# Edits to an antibody Fv against a halobacterial AsnC family regulator

The target was an AsnC family transcriptional regulator from Halobacteria, possibly a single domain of that protein.

Target sequence: MVEAYVMITAAAGTARTVAETISELDEVSRARIIAGEFDIIAEVEAASNQELLSVVTEDIQSIENVGHTRTCIVLE

Starting Fv: VH: QVQLVQSGAEVKKPGSSVKVSCKASGYFFYYSRTHWVRQAPGQGLEWIGYIYPIRGSTEYNQKFKDKATITADESTNTAYMELSSLRSEDTAVYYCARLKRNDAYWGQGTLVTVSS VL: DIQMTQSPSTLSASVGDRVTITCSASSSIDSVHWYQQKPGKAPKLLIYTTSNLQSGVPARFSGSGSGTEFTLTISSLQPDDFATYYCHQDHNGRWTFGQGTKVEVK

The two are predicted to dock like this:
């Protein structure tokens, strides 16, 4: 089990819709709107580092209006 | 509200095929795995496989890889499972299901009866 | 694939009894989910990720375990609890169920 926080930018005015869509992904337990450089923080649980990469690159980044992502893997 | 609604019961002869549908509503079907599970009379639950539309992928239990074909129609939010070359031991209730970390949703089940 | 073995297969109990059902995995896993199923009905999720109670599930249900051994406990059996229980694990989207435990009236 790998846990990560994925920070996500969204196109202007779309953060709520993007967060709702991200929260529907099976590996995403919660997605919250935040203020700062990023617009959304998602809590992701994946079976492996390879699956975590797939969630970010194939699932999250394929969602309309998603910009950049930054992944922080939980160590403890 | 989240719902998975399945097609009605089927009675089939050995050697034929059947296609069971599972229409999803109340959530984003494209972003979720839809699983299929069978339960033979008086028996436990057996996982058949899933379809995951966002990745365009399917996975199967090895036991069912030559028996079941899982597809989806994203325009209607419907998953399908086709069972081929039916035999009497394929008689079972077939469920579609979605499991997200803290939510589980099951269709009502579709009884498929295979008899001469 | 990971195999899940439940014990006991059948359990006779009375209202008020403490019921414990175990599930053993063929290799170490992160967590299990527990379902209740009544005749003619789809399974209902009780416990997710080993120990978390699903919304609307009575507090008399609890789950615990780690590694290869997991338990579902009903602290004081109620009439509504006579049913079949399944453990379930999810590994990269691949599912495995225990064979089930039928809890029936003594």
């Amino acid at each position: 089990m790998v846990e990560a926080y994925v920070m996500i930018t969204a196109a202007a005015g779309t953060a709520r819709t993007v967060a709702e869509t991200i929260s529907e992904l099976d590996e995403v337990s919660r997605a919250r709107i935040i203020a700062g450089e990023f617009d959304i923080i998602a809590e992701v649980e994946a079976a492996s580092n390879q699956e975590l990469l797939s969630v970010v690159t194939e699932d999250i980044q394929s969602i309309e209006n998603v910009g950049h992502t930054r992944t922080c893997i939980v160590l403890e | 509200q989240v719902q998975l609604v399945q097609s009605g019961a089927e009675v089939k002869k050995p050697g034929s095929s059947v296609k069971v549908s599972c229409k999803a509503s109340g959530y984003f079907f494209y972003y979720s795995r839809t699983h299929w599970v069978r339960q033979a009379p008086g028996q436990g639950l057996e996982w058949i496989g899933y379809i995951y539309p966002i990745r365009g992928s399917t996975e199967y239990n090895q036991k069912f890889k030559d028996k079941a074909t899982i597809t989806a129609d994203e325009s209607t939010n419907t998953a399908y499972m086709e069972l081929s070359s039916l035999r009497s031991e394929d008689t079972a209730v077939y469920y579609c299901a979605r499991l997200k970390r803290n939510d589980a949703y099951w269709g009502q089940g579709t009884l498929v009866t295979v008899s001469s | 694939d990971i195999q899940m073995t439940q014990s006991p297969s059948t359990l006779s109990a009375s209202v008020g009894d403490r019921v414990t059902i175990t599930c053993s995995a063929s290799s170490s896993i992160d967590s299990v989910h527990w379902y209740q199923q009544k005749p003619g009905k789809a399974p209902k999720l009780l416990i997710y990720t080993t120990s978390n109670l699903q919304s609307g599930v009575p507090a008399r249900f609890s789950g615990s375990g780690s590694g290869t051994e997991f338990t579902l406990t009903i602290s004081s059996l109620q009439p509504d609890d006579f049913a079949t229980y399944y453990c379930h694990q999810d590994h990269n989207g691949r599912w495995t169920f225990g064979q089930g435990t039928k809890v029936e009236v003594k």

The site was largely acidic, spanning a helix and loop from Thr21 to Val28, another helix bearing Glu51 and Asp59, and nearby Met1, Glu45 and Ala47. Binder residues are marked HC (heavy chain) or LC (light chain), and unmarked residues belong to the target. Numbering is sequential along each chain.

All structures and outcomes were computed, and none was measured. Each candidate was compared with its parent, the best design up to that point.

## HC Arg33Lys and HC Arg101Ala

Lysine in place of HC Arg33, with alanine in place of HC Arg101, was strongly disfavored by the calculation. HC Arg33 had formed salt bridges with Asp26, Glu27 and Glu51, and HC Arg101 with Glu45. The candidate could not be placed reliably, and neither edit could be blamed alone.

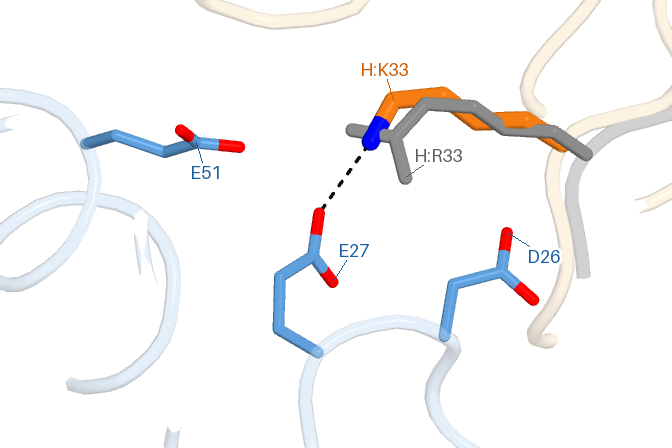
Lysine in place of HC Arg33 near Asp26, Glu27 and Glu51, with the old side chain gray, the new one orange and target residues blue. Each close-up shows one of several predicted models, with close polar atoms joined by dashes; the text counts only contacts that most of the models share.

## HC Arg55Ile and HC Lys100Arg

The calculation strongly disfavored isoleucine in place of HC Arg55 together with arginine in place of HC Lys100. No dependable binding mode emerged. Isoleucine could not reproduce the salt bridges to Glu51 and Asp59, while the broader arginine may have fitted poorly where lysine had hydrogen-bonded to the backbone of Ser23 and Val28.

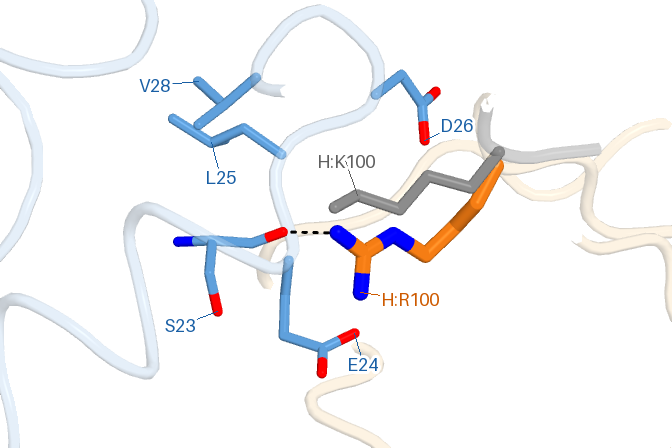
Arginine in place of HC Lys100, beside Ser23 to Asp26 and Val28.

## HC Phe28His

Histidine in place of HC Phe28 was favored, and this candidate became the parent. Histidine still lay against Glu24 but gave up the Thr21 contact and a backbone hydrogen bond to Glu24. HC Tyr31 newly touched Glu24. A more polar ring may suit this acidic neighbor, although the contacts did not clearly explain the gain.

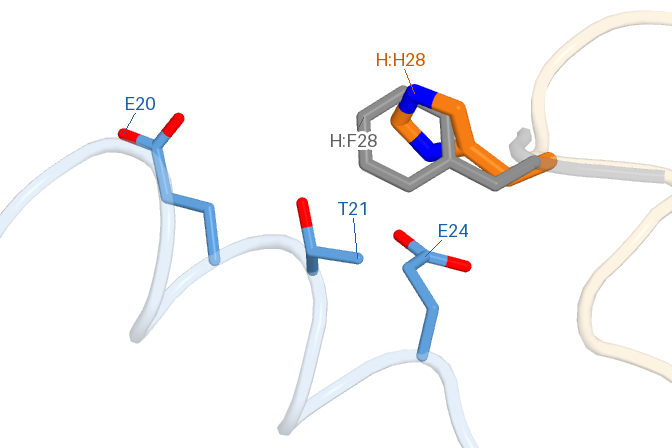
Histidine in place of HC Phe28, near Glu20, Thr21 and Glu24.

## HC Pro53Leu and LC His91Tyr

Leucine in place of HC Pro53, with tyrosine in place of LC His91, was favored, and both were carried forward. Neither original residue had touched the target consistently, nor did the leucine. The longer tyrosine reached Ala47, a plausible but unisolated source of the gain. HC Arg98 exchanged its Glu24 salt bridge for a hydrogen bond to that residue's backbone.

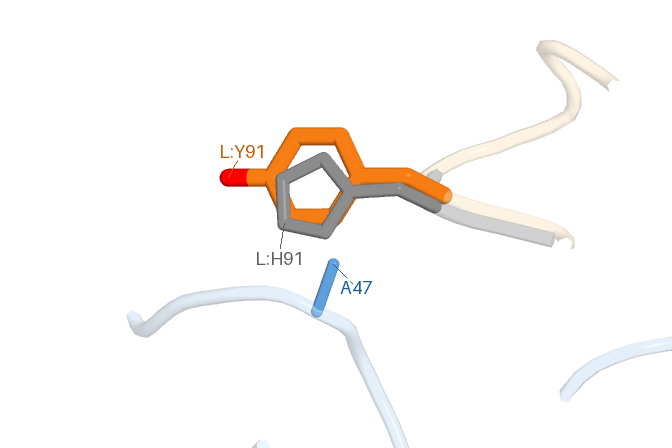
Tyrosine in place of LC His91, with Ala47.

## HC Arg98Thr and LC Tyr91Asp

Threonine in place of HC Arg98 and aspartate in place of LC Tyr91 were together strongly disfavored. The edits removed side chains that had reached the Glu24 backbone and Ala47, and made the binder more negative opposite an acidic surface. The modelled arrangement became uncertain.

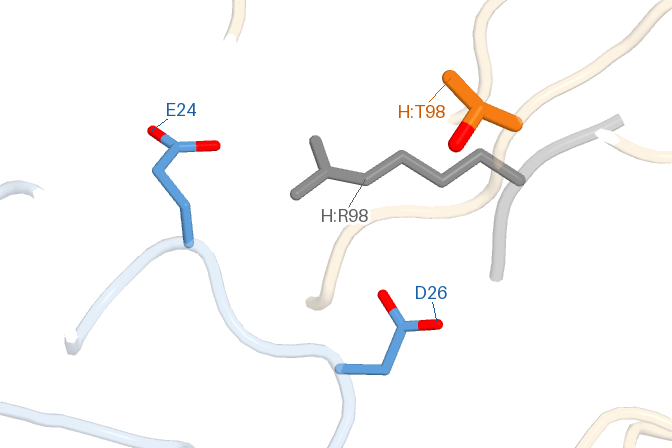
Threonine in place of HC Arg98, near Glu24 and Asp26.

## HC Arg98Asn

On its own, asparagine in place of HC Arg98 was heavily disfavored. The shorter, neutral side chain lost the Glu24 hydrogen bond and only grazed Asp26. HC Lys100 left the backbone of Ser23, Leu25 and Val28 for Glu24 and Asp26, suggesting that the arginine had also helped position its neighbor.

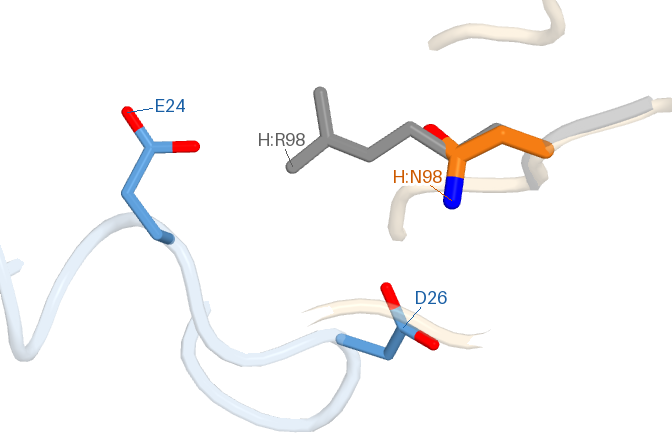
Asparagine in place of HC Arg98, near Glu24 and Asp26.

## HC Tyr31Trp and LC Asp30Thr

The calculation was indifferent to tryptophan in place of HC Tyr31 combined with threonine in place of LC Asp30, so the parent stood. The larger ring kept Thr21 and Glu24 and also reached Ile63. Threonine stayed against Met1 but lost the hydrogen bond to its backbone. These effects may have cancelled.

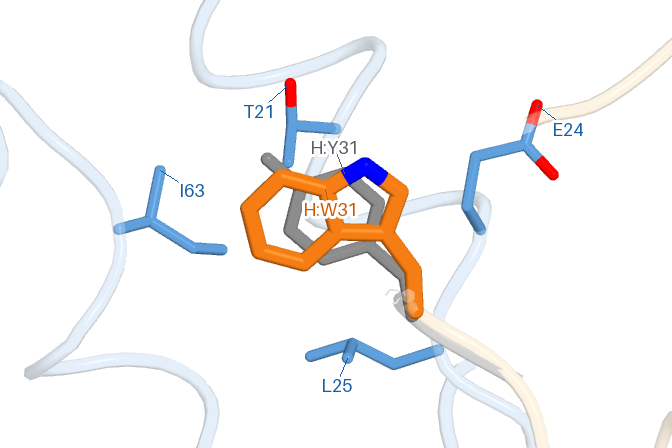
Tryptophan in place of HC Tyr31, among Thr21, Glu24, Leu25 and Ile63.

## HC Arg33Leu

Leucine in place of HC Arg33 was strongly disfavored, and no reliable complex was predicted. A hydrocarbon side chain could not pair with Asp26, Glu27 or Glu51. This single edit suggested that arginine's ability to bridge neighboring carboxylates was central to the interface.

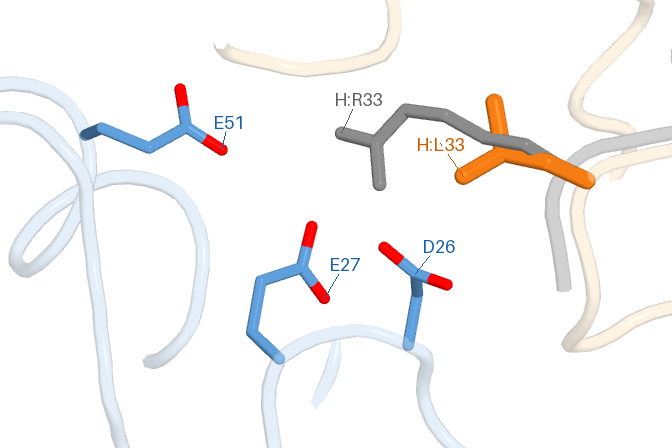
Leucine in place of HC Arg33, facing Asp26, Glu27 and Glu51.

## LC Val32Ile and LC Asn92Gly

Isoleucine in place of LC Val32, with glycine in place of LC Asn92, made little difference and was not retained. LC position 32 had no lasting target contact with either side chain. Glycine lost asparagine's contact with Glu51 and merely brushed Ala47, so that contact appeared dispensable.

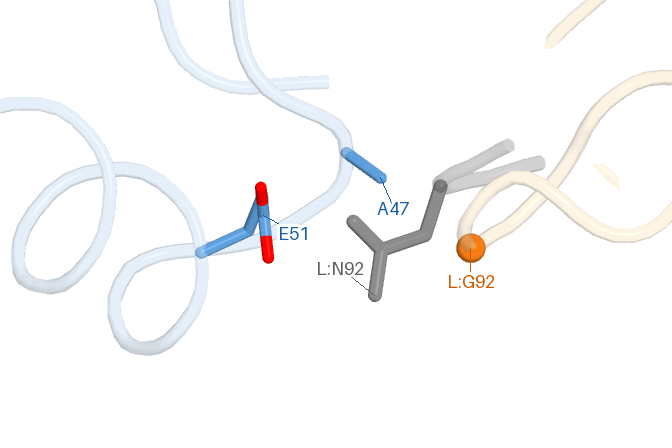
Glycine in place of LC Asn92, near Ala47 and Glu51.

## HC Tyr31Asp and HC Ile54Met

The calculation strongly disfavored aspartate in place of HC Tyr31 alongside methionine in place of HC Ile54. The tyrosine had rested against Thr21 and Glu24, and the isoleucine against Asp59. The candidate's position was unresolved, with repulsion between the new aspartate and Glu24 one possible cause.

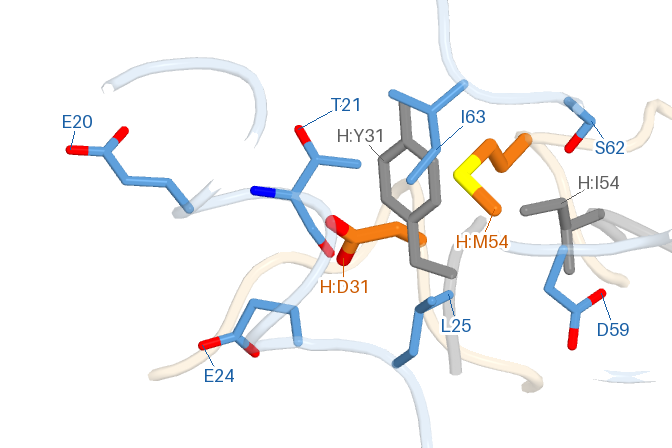
Aspartate in place of HC Tyr31 and methionine in place of HC Ile54, with target residues including Thr21, Glu24 and Asp59.

## LC Ser31Tyr and LC Trp95Thr

Tyrosine in place of LC Ser31, paired with threonine in place of LC Trp95, was favored and gave the next parent. The ring reached Met1, which serine had not consistently done, while LC position 95 remained outside the contacts. Glu51 switched its salt bridges from HC Arg33 and HC Arg55 to HC Arg101, and HC Tyr27 met Glu24. The added packing may have helped, but the edits were not separated.

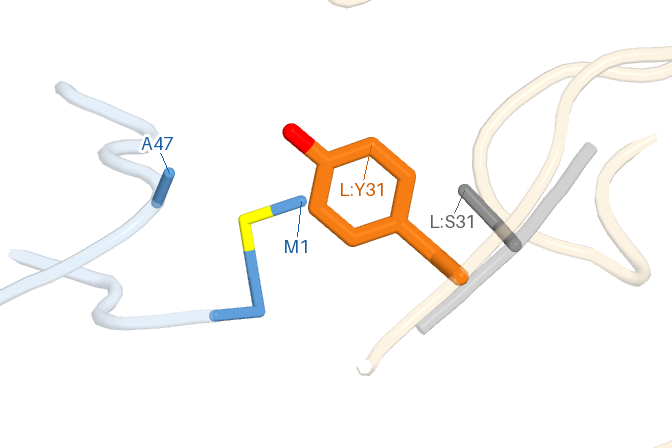
Tyrosine in place of LC Ser31, near Met1 and Ala47.

## HC Tyr31Asp

Aspartate in place of HC Tyr31, now alone, was strongly disfavored. Packing against Thr21 gave way to glancing contacts with Thr21, Glu24, Leu25 and Asp26. Given the earlier tolerance of tryptophan, this position probably needed a broad ring without negative charge.

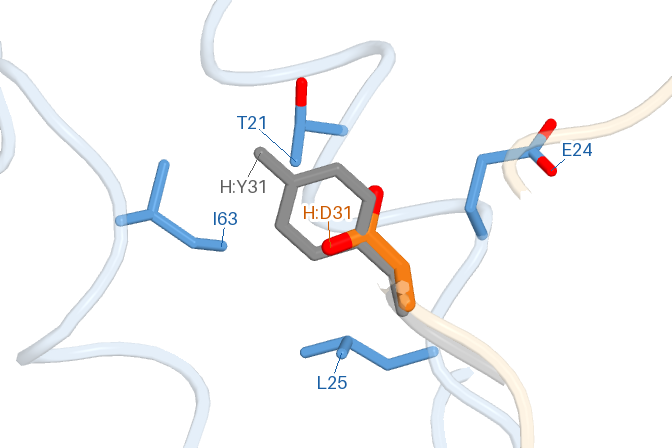
Aspartate in place of HC Tyr31, among Thr21, Glu24, Leu25 and Ile63.

## HC Ser32Asn

The calculation heavily disfavored asparagine in place of HC Ser32. Serine had hydrogen-bonded to Asp26, whereas asparagine bonded to Glu24. The hydrogen bonds from the HC Arg33 backbone to Asp26 and from HC Arg98 to the Glu24 backbone also disappeared, although HC Arg98 regained its salt bridge. The larger side chain probably disturbed a closely fitted network.

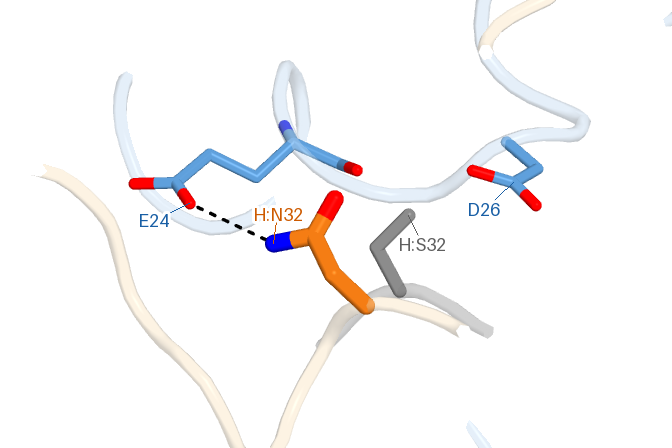
Asparagine in place of HC Ser32, near Glu24 and Asp26.

## HC Arg98Ile

Isoleucine in place of HC Arg98 was strongly disfavored. Unable to hydrogen-bond through its side chain, it lost the Glu24 backbone and scarcely reached Asp26. HC Arg101 also lost its Glu51 salt bridge, and new hydrogen bonds from HC Tyr27 and HC His28 to Glu24 apparently did not compensate.

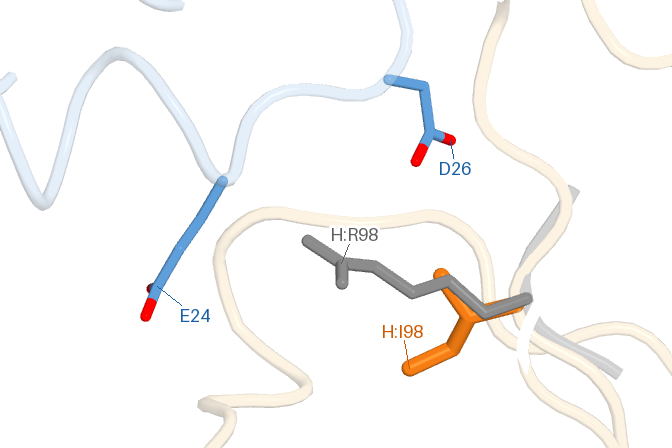
Isoleucine in place of HC Arg98, near Glu24 and Asp26.

## HC Arg98Gly

Glycine in place of HC Arg98 was disfavored, though less severely than the other replacements. It made no persistent contact. HC Lys100 took over the Glu24 backbone but released Val28, and HC Ser32 lost Asp26. Every replacement here lacked arginine's reach and charge, a likely shared defect, but the contacts did not explain glycine's milder penalty.

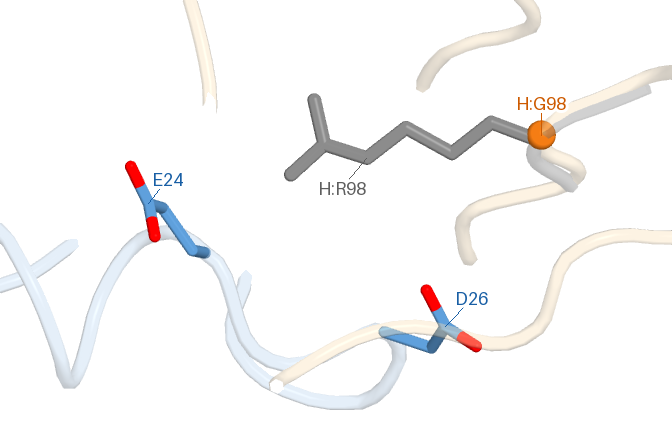
Glycine in place of HC Arg98, near Glu24 and Asp26.

## HC Arg33Asn and HC Lys100His

Asparagine in place of HC Arg33, with histidine in place of HC Lys100, was strongly disfavored and left the binding mode undefined. The original side chains had engaged Asp26, Glu27 and the backbone of Ser23, Leu25 and Val28. Shorter, largely neutral replacements probably could not sustain that network.

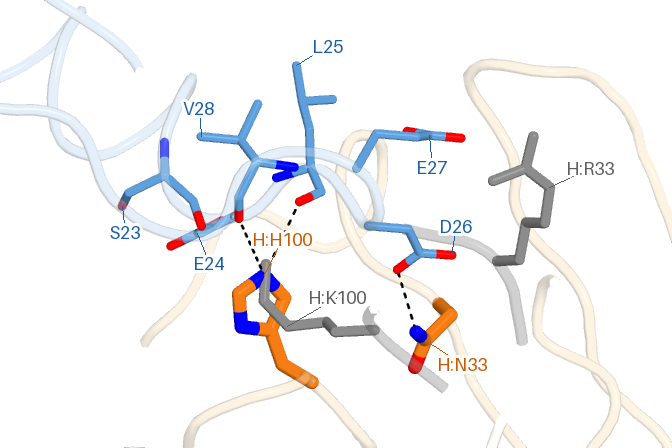
Asparagine in place of HC Arg33 and histidine in place of HC Lys100, beside Ser23 to Val28.

## The resulting design

The best design carried HC His28, HC Leu53, LC Tyr31, LC Tyr91 and LC Thr95. The calculation strongly favored it over the starting Fv and predicted its interface with confidence.

Final Fv: VH: QVQLVQSGAEVKKPGSSVKVSCKASGYHFYYSRTHWVRQAPGQGLEWIGYIYLIRGSTEYNQKFKDKATITADESTNTAYMELSSLRSEDTAVYYCARLKRNDAYWGQGTLVTVSS VL: DIQMTQSPSTLSASVGDRVTITCSASSSIDYVHWYQQKPGKAPKLLIYTTSNLQSGVPARFSGSGSGTEFTLTISSLQPDDFATYYCHQDYNGRTTFGQGTKVEVK

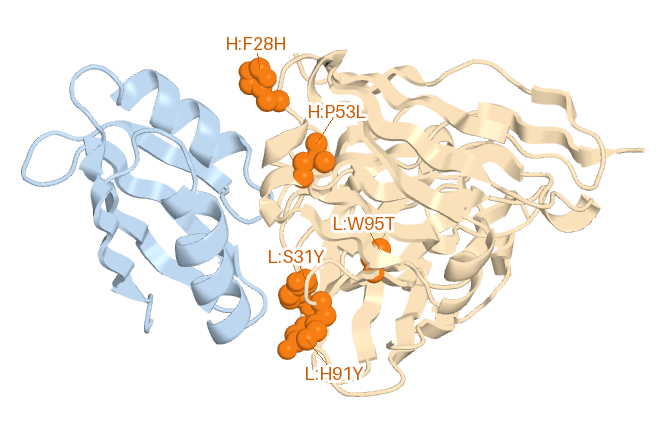
The final complex, with the target pale blue, the binder pale orange and side chains differing from the start as orange spheres.

## What the predictions favored

The predictions favored long, positive side chains around Ser23 to Val28: HC Arg33 for Asp26 and Glu27, and HC Arg98 and HC Lys100 for the target backbone. Small HC Ser32 completed this network at Asp26. HC Arg55 and HC Arg101 paired with Asp59 and Glu51. Support was firmest for HC Ser32, HC Arg33 and HC Arg98, which were edited singly.

Around this core, rings were preferred: HC His28 beside Glu24, HC Tyr31 against Thr21 and, with support only from paired edits, LC Tyr31 and LC Tyr91 against Met1 and Ala47. The changes to avoid were shortening or neutralizing the basic residues, enlarging HC Ser32 to asparagine, and placing an acid at HC position 31. Even charge-preserving swaps between lysine and arginine appeared only in disfavored pairs and could not be assumed safe.